# Designing a nanobody against the KIN-14H calponin-homology domain

The target is the calponin-homology domain of the Arabidopsis thaliana kinesin-like protein KIN-14H. Its binding site spans helices and loops, mixing hydrophobic and charged side chains.

Target sequence: DLRRYEAARWVRNTLGVVGGRDLPADPSEEDFRIALRSGILLCNVLNRVKPGAVPKVVEAPNDPLVNQDGAALSAFQYFENLRNFLVFVEEMGIPTFEVSDFEKGGKSARIVECVLALKSYRE

Starting nanobody (VHH) sequence: EVQLVESGGGVVQPGGSLRLSCAASGFTFRTYLSYWYRQAAGIERELIAAITSGGTTSYVDSVKGRFTISRDNSENTMYLQMNSLRAEDTGLYYCARFLRIRVGGRRYLTDIWGQGTLVTVSS

Predicted starting complex, target first:
Amino acid sequence: DLRRYEAARWVRNTLGVVGGRDLPADPSEEDFRIALRSGILLCNVLNRVKPGAVPKVVEAPNDPLVNQDGAALSAFQYFENLRNFLVFVEEMGIPTFEVSDFEKGGKSARIVECVLALKSYRE
Amino acid sequence: EVQLVESGGGVVQPGGSLRLSCAASGFTFRTYLSYWYRQAAGIERELIAAITSGGTTSYVDSVKGRFTISRDNSENTMYLQMNSLRAEDTGLYYCARFLRIRVGGRRYLTDIWGQGTLVTVSS
């Protein structure tokens, strides 16, 4: 989906080279979900649009479950990032997604719409 | 008003089992995540199990293989099956749901908590 690629490119450009390894420029739906399911990139992008939106972003640099294709959301710290992101974007009036959208077989469409709406938010 | 009520706590010997229930009452709502937390005396609440709206489960390592989170088809009641209980599982067990509420005409995503049910594992 061209909109998914637009969303991914914007996230990569917004976060710079450090984010590039974690999110491909032309991701499949699965790659997109896996790259974003920790909530780290989403919270970091949100903080660039609205500084201080998520004051504490939980990092998990050596989580072995990150390497498992199709793995469930098994790291509790990832739930915290996604929850905090969703709380803030809901208050902004931006379309939200569900945490279950990141599950194996999930669709990226609501995540893409959320990211593109955030891109369009011009503050 | 949405309320969560836990039940099923009690006193059990090491190696025993308990099944906790968490019933939701009040209006129909969309639940994004459901959780069990526990709190031992003098320490912070620990998230121990979670289930997404899509049915994917996650557990902290200390309970993995011993505890099972589940819900009924209506999603009005969530359960925690606790097997092979140990003294360190003693504590106050809370259920929680991350869901959308409406306050004064505005929508919010927030956690709603139960009051807790006490589990004591002792000889």

Numbering is sequential along each chain, with no antibody scheme. Replacements are always in the binder, and each variant is built from and compared with the working design, the best so far. All structures and outcomes are computed rather than measured, so experiments might disagree.

## Variant 1

Problem: What's the verdict on Y32W/L33Y/Y108K?

Solution: Neutral, with predicted binding about unchanged. In CDR1, W32 adds a backbone hydrogen bond to target F97, and Y33 reaches target F79. In CDR3, K108 largely gives up the tyrosine's contact with target E91. Gains and losses may cancel, and the starting sequence remains the working design.

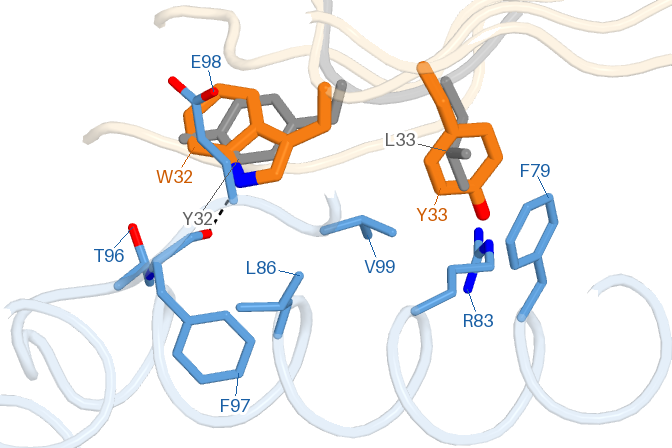
Y32W/L33Y near target F79, F97, E98 and V99, with old side chains gray, new ones orange and target residues blue. These views use one predicted model apiece and draw its polar contacts as dashes; only those that persist from model to model count as bonds in the text.

## Variant 2

Problem: What does R100H/Y108H do to affinity for the target?

Solution: It reduces predicted affinity. Binder R100 in CDR3 forms a salt bridge with target E90 and a hydrogen bond to target T96; the shorter, mostly neutral histidine keeps neither. A new hydrogen bond from H108 to target E91 apparently cannot compensate.

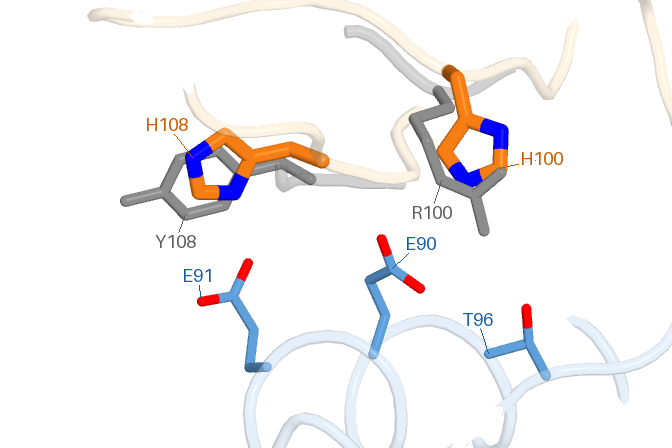
R100H/Y108H beside target E90, E91 and T96.

## Variant 3

Problem: Does S53D/L109M leave binding better or worse than in the working design?

Solution: Better, the model predicts. In CDR2, D53 trades serine's hydrogen bond to target E98 for one to the target S100 backbone, despite the nearby negative charge of E98. In CDR3, M109 rests against target L86 and E90, as leucine does. Binder Y35 also gains a hydrogen bond to target R83. Neither replacement can be credited alone, and both enter the working design.

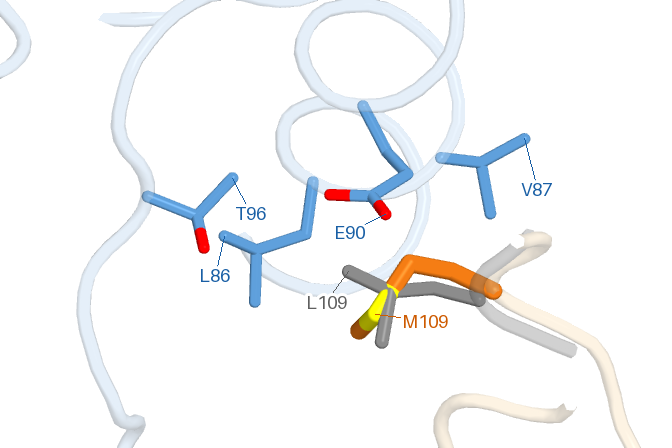
L109M among target L86, V87, E90 and T96.

## Variant 4

Problem: What's the verdict on R30Q/A50D/G54R?

Solution: Unfavourable, with much weaker predicted binding. No reliable pose emerges, so only the old contacts offer clues. Glutamine removes the charge that pairs binder R30 with target E98, while aspartate puts a charge where binder A50 meets hydrophobic target F79. Either could hurt, as could arginine's bulk at position 54.

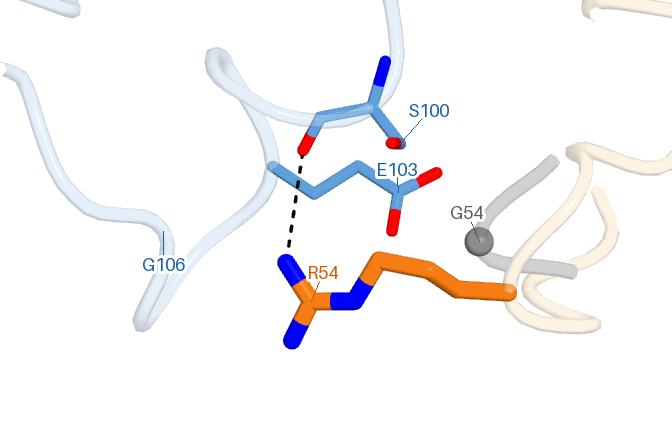
G54R near target S100, E103 and G106.

## Variant 5

Problem: How does Y35W/G54T/R100M affect affinity?

Solution: Predicted affinity falls sharply. The model cannot place this binder with confidence. Methionine cannot reproduce arginine's polar bonds to target E90 and T96, and tryptophan lacks the tyrosine hydroxyl suited to target R83. Those are plausible costs, though G54T may also contribute.

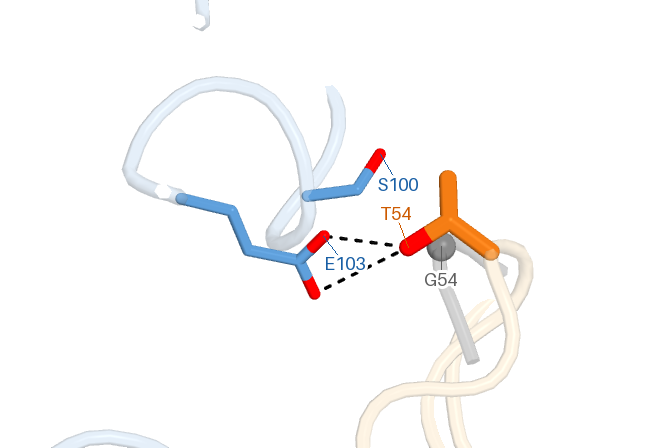
G54T beside target S100 and E103.

## Variant 6

Problem: Is binding better or worse with Y32L/T52R?

Solution: Far worse, by prediction, and the binding geometry is uncertain. In the working design, Y32 lies against target E98, while the small T52 fits against target F79 and V99 and hydrogen-bonds to target E103. A long arginine may not fit that space.

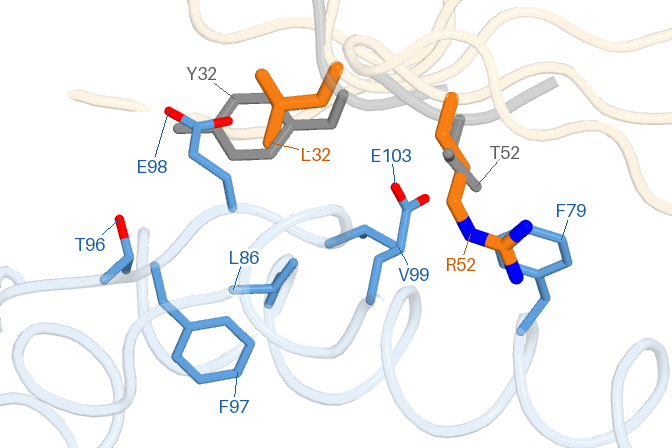
T52R/Y32L near target F79, E98, V99 and E103.

## Variant 7

Problem: What's the verdict on Y32L/S58H?

Solution: Favourable: predicted binding improves greatly. L32 keeps the contact with target E98. In CDR2, S58 touches only target F76, whereas H58 spans target A75, F76 and F79, suggesting that a ring suits this aromatic patch. Both replacements carry forward. Since Y32L is tolerated here, T52R looks the likelier cause of variant 6's decline.

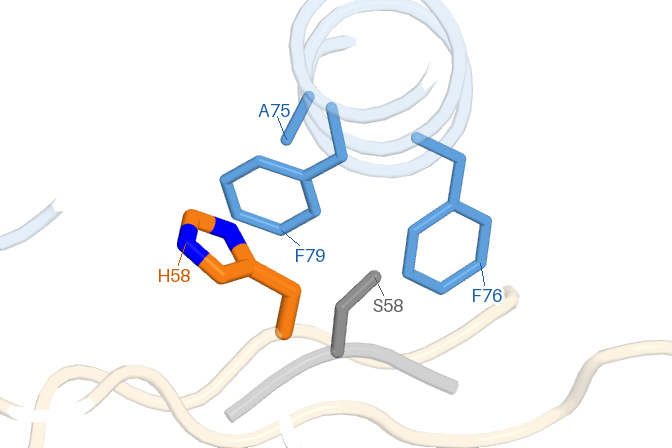
S58H against target A75, F76 and F79.

## Variant 8

Problem: What does R30S/H58A do to affinity?

Solution: It greatly reduces computed affinity. S30 loses the salt bridge with target E98, and A58 retains only F76 of the target patch that histidine covers. Shortening both side chains probably weakens two separate parts of the interface.

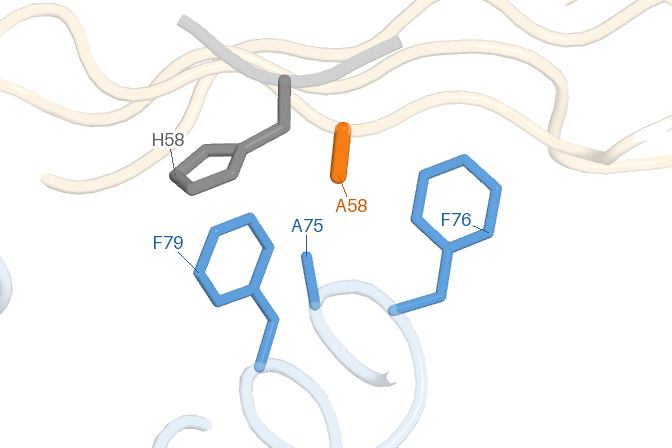
H58A beside target A75, F76 and F79.

## Variant 9

Problem: Does L33Y/F98L bind better or worse than the working design?

Solution: Much worse, according to the model. Y33 touches target F79 and V99, just as leucine does. In CDR3, however, F98 covers target R83, L86 and V87, while L98 reaches only R83. Lost hydrophobic coverage of this helix is a likely cost.

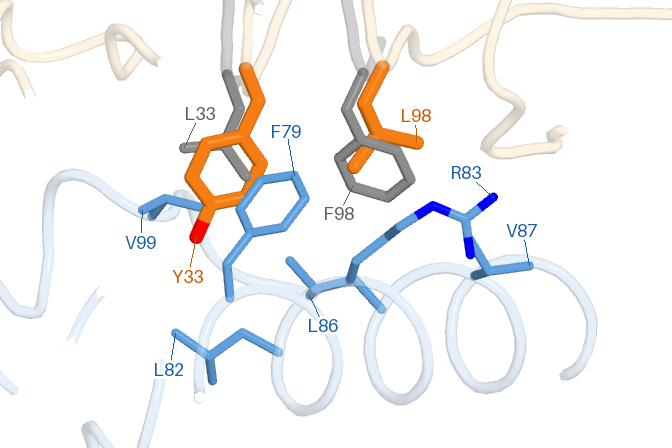
L33Y/F98L among target F79, R83, L86, V87 and V99.

## Variant 10

Problem: What's the verdict on G54T/Y59L?

Solution: Unfavourable, with far weaker binding expected. T54 gains a hydrogen bond to target E103, but binder T52 loses its packing against target F79 and V99, and binder D53 loses its bond to that valine's backbone. Position 59 only grazes the target either way. Glycine may allow a CDR2 shape that threonine disturbs, although Y59L could also matter.

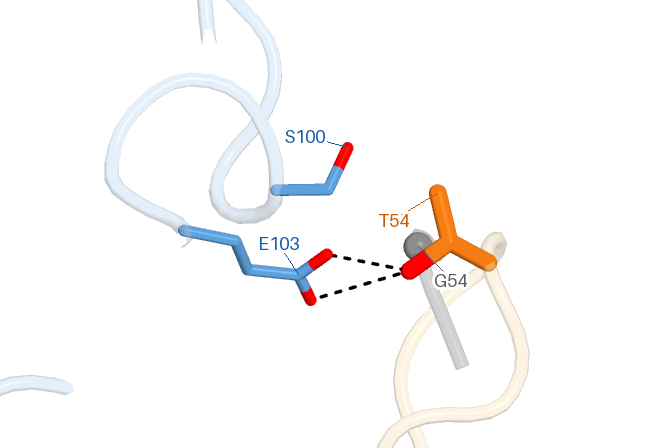
G54T near target S100 and E103.

## Variant 11

Problem: What happens to affinity with D53S/H58L?

Solution: Modelled affinity drops steeply. S53 regains a hydrogen bond to target E98 but loses those to the backbone of target V99 and S100. L58 merely brushes target F76, giving up histidine's broad contact. Binder T52 loses packing too, suggesting that CDR2 sits less snugly.

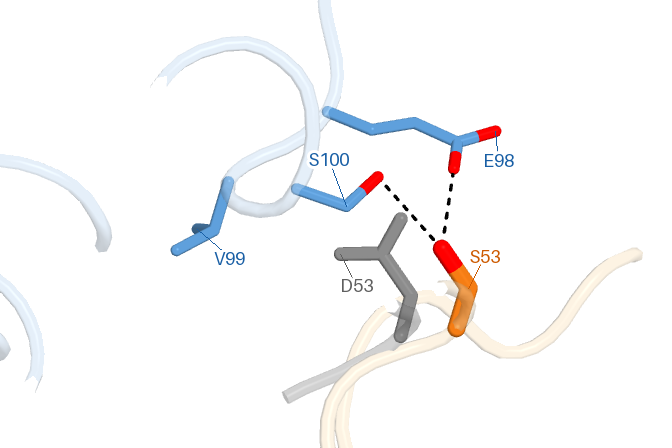
D53S beside target E98, V99 and S100.

## Variant 12

Problem: With L33I/M109W, does the nanobody bind the target better or worse than the working design?

Solution: Worse, in the prediction. I33 still meets target F79 and V99, and W109 still meets target L86, V87 and E90. Nearby, binder R100 loses its salt bridge with target E98, and binder R107 and Y108 lose packing against target E90 and E91. The bulky tryptophan may displace its CDR3 neighbours.

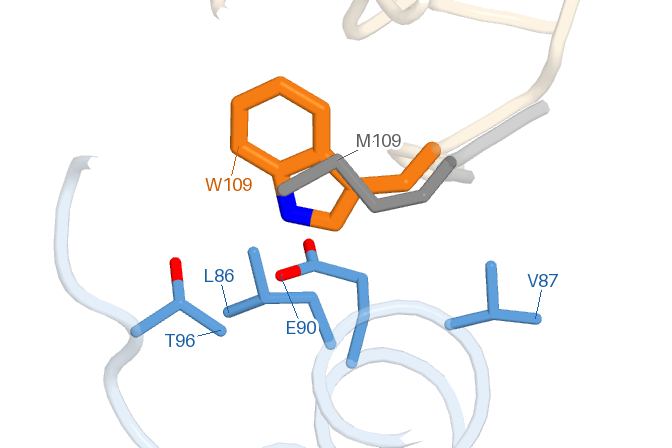
M109W among target L86, V87, E90 and T96.

## Variant 13

Problem: What's the verdict on D53S/D111S?

Solution: Neutral: computed binding is about the same, so the working design stays. S53 again exchanges backbone hydrogen bonds for a bond to target E98, and S111 in CDR3 loses the salt bridge with target R83. Neither aspartate appears essential, which points toward H58L as the main liability in variant 11.

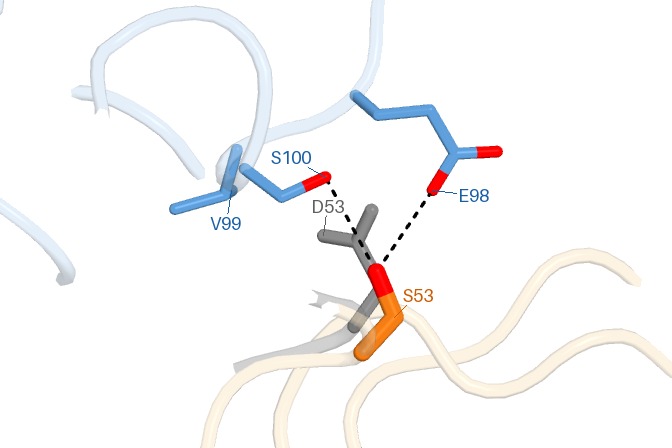
D53S near target E98, V99 and S100.

## Variant 14

Problem: What does T56K/R107K do to affinity?

Solution: It leaves predicted affinity about level, and neither replacement is kept. In CDR2, K56 touches target E103 without threonine's hydrogen bond. In CDR3, K107 loses arginine's salt bridge with target E90, perhaps at little cost because binder R100 still pairs with that glutamate.

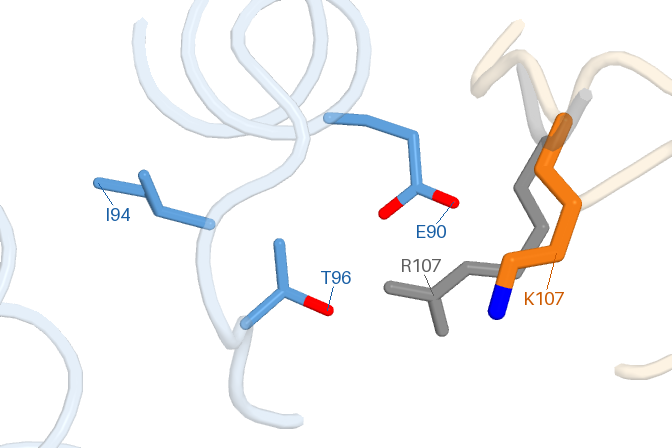
R107K near target E90, I94 and T96.

## Variant 15

Problem: Is binding better or worse after T28N/R30H/L99V?

Solution: Better, the model predicts, and all three replacements join the working design. H30 exchanges arginine's salt bridge with target E98 for a hydrogen bond and close packing. Binder positions 28 and 99 make no lasting target contact before or after, though they could influence loop shape. Binder A50 and M109 gain contacts with target F79 and T96, respectively, so the benefit may be distributed.

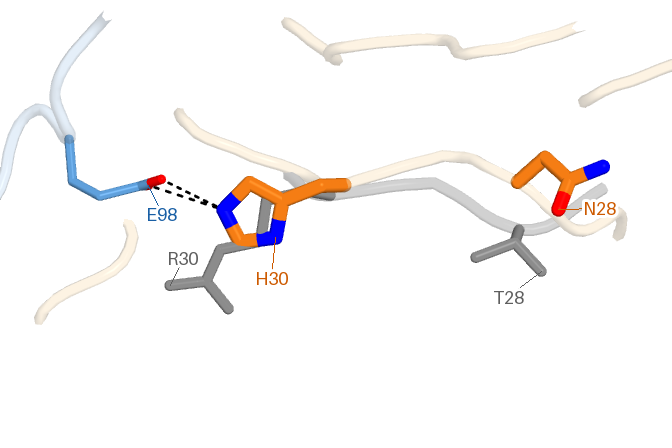
R30H/T28N shown with target E98.

## Variant 16

Problem: What's the verdict on Y59L/F98Y?

Solution: Unfavourable, with much weaker predicted binding and no trustworthy pose. Binder F98 lies against target R83, L86 and V87, where an added hydroxyl might be hard to bury. Binder Y59 scarcely meets target F76, but Y59L also features in variant 10's decline, so that tyrosine may support the binder's own structure.

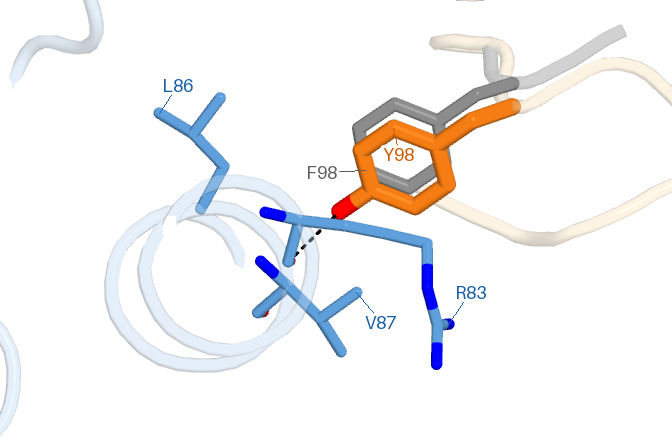
F98Y beside target R83, L86 and V87.

## Variant 17

Problem: How does L32Y/H58A change affinity?

Solution: It lowers expected affinity. Y32 settles against target E98, which leucine only skims, but A58 loses target A75 and F79. Binder R100 also loses its salt bridge with target E98. As in variant 8, alanine seems too small for the aromatic patch.

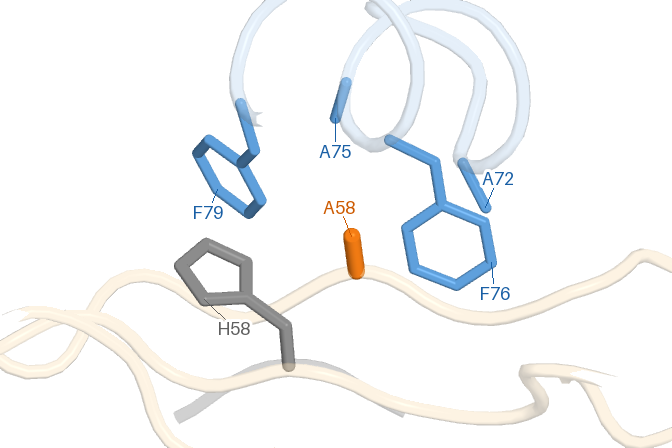
H58A near target A72, A75, F76 and F79.

## Variant 18

Problem: Does D53K/H58L leave binding better or worse?

Solution: Far worse, by prediction. K53 forms a salt bridge with target E98 but gives up hydrogen bonds to target V99 and S100, while binder H30 loses its hold on E98. L58 touches target F76 and F79 but misses A75. Matching the charges apparently cannot offset these losses.

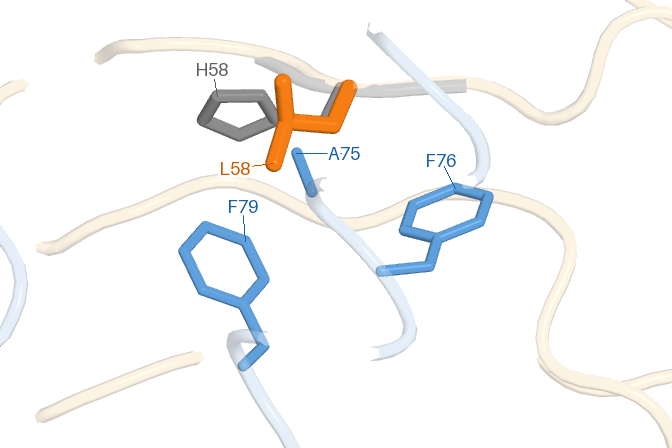
H58L near target A75, F76 and F79, with the old binder laid onto the new pose.

## The final design

The overall best is variant 15, which carries T28N/R30H/Y32L/S53D/S58H/L99V/L109M and is predicted to bind far better than the starting nanobody.

Final sequence: EVQLVESGGGVVQPGGSLRLSCAASGFNFHTLLSYWYRQAAGIERELIAAITDGGTTHYVDSVKGRFTISRDNSENTMYLQMNSLRAEDTGLYYCARFVRIRVGGRRYMTDIWGQGTLVTVSS

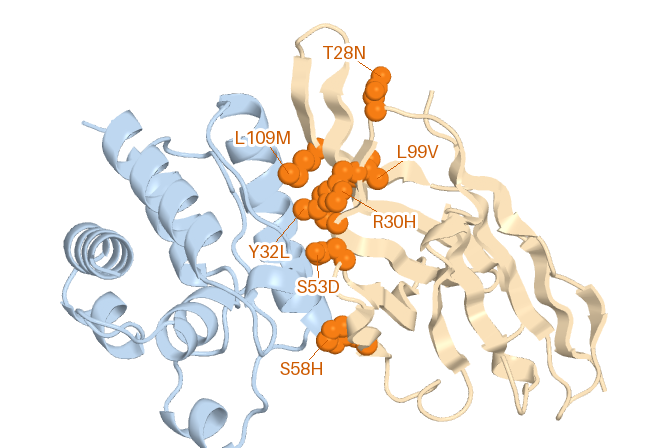
The whole final complex, with the target pale blue, the binder pale orange and side chains that differ from the start as orange spheres.

## What this target wants

The predictions favour broad coverage of the target's hydrophobic helical surface. Histidine at binder position 58 spans target A75, F76 and F79, with framework L47 and V60 also covering F76. Phenylalanine at binder position 98 and a flexible methionine at 109 cover target L86 and V87, while binder L33 meets target F79 and V99.

Along the acidic stretch, they favour well-placed polar groups over simply adding positive charge. Binder R100 pairs with target E90 and E98, binder H30 hydrogen-bonds to E98, and the compact binder T52 bonds to target E103. Binder position 53 appears to accept aspartate or serine, and the salt bridges from binder R107 and D111 seem dispensable.

The predictions argue against alanine or leucine at binder position 58, replacing binder F98, R100, G54 or Y59, placing a charge at 50 or 52, lysine at 53, and tryptophan at 109. Because every variant combines replacements, each of these position-by-position preferences remains an inference.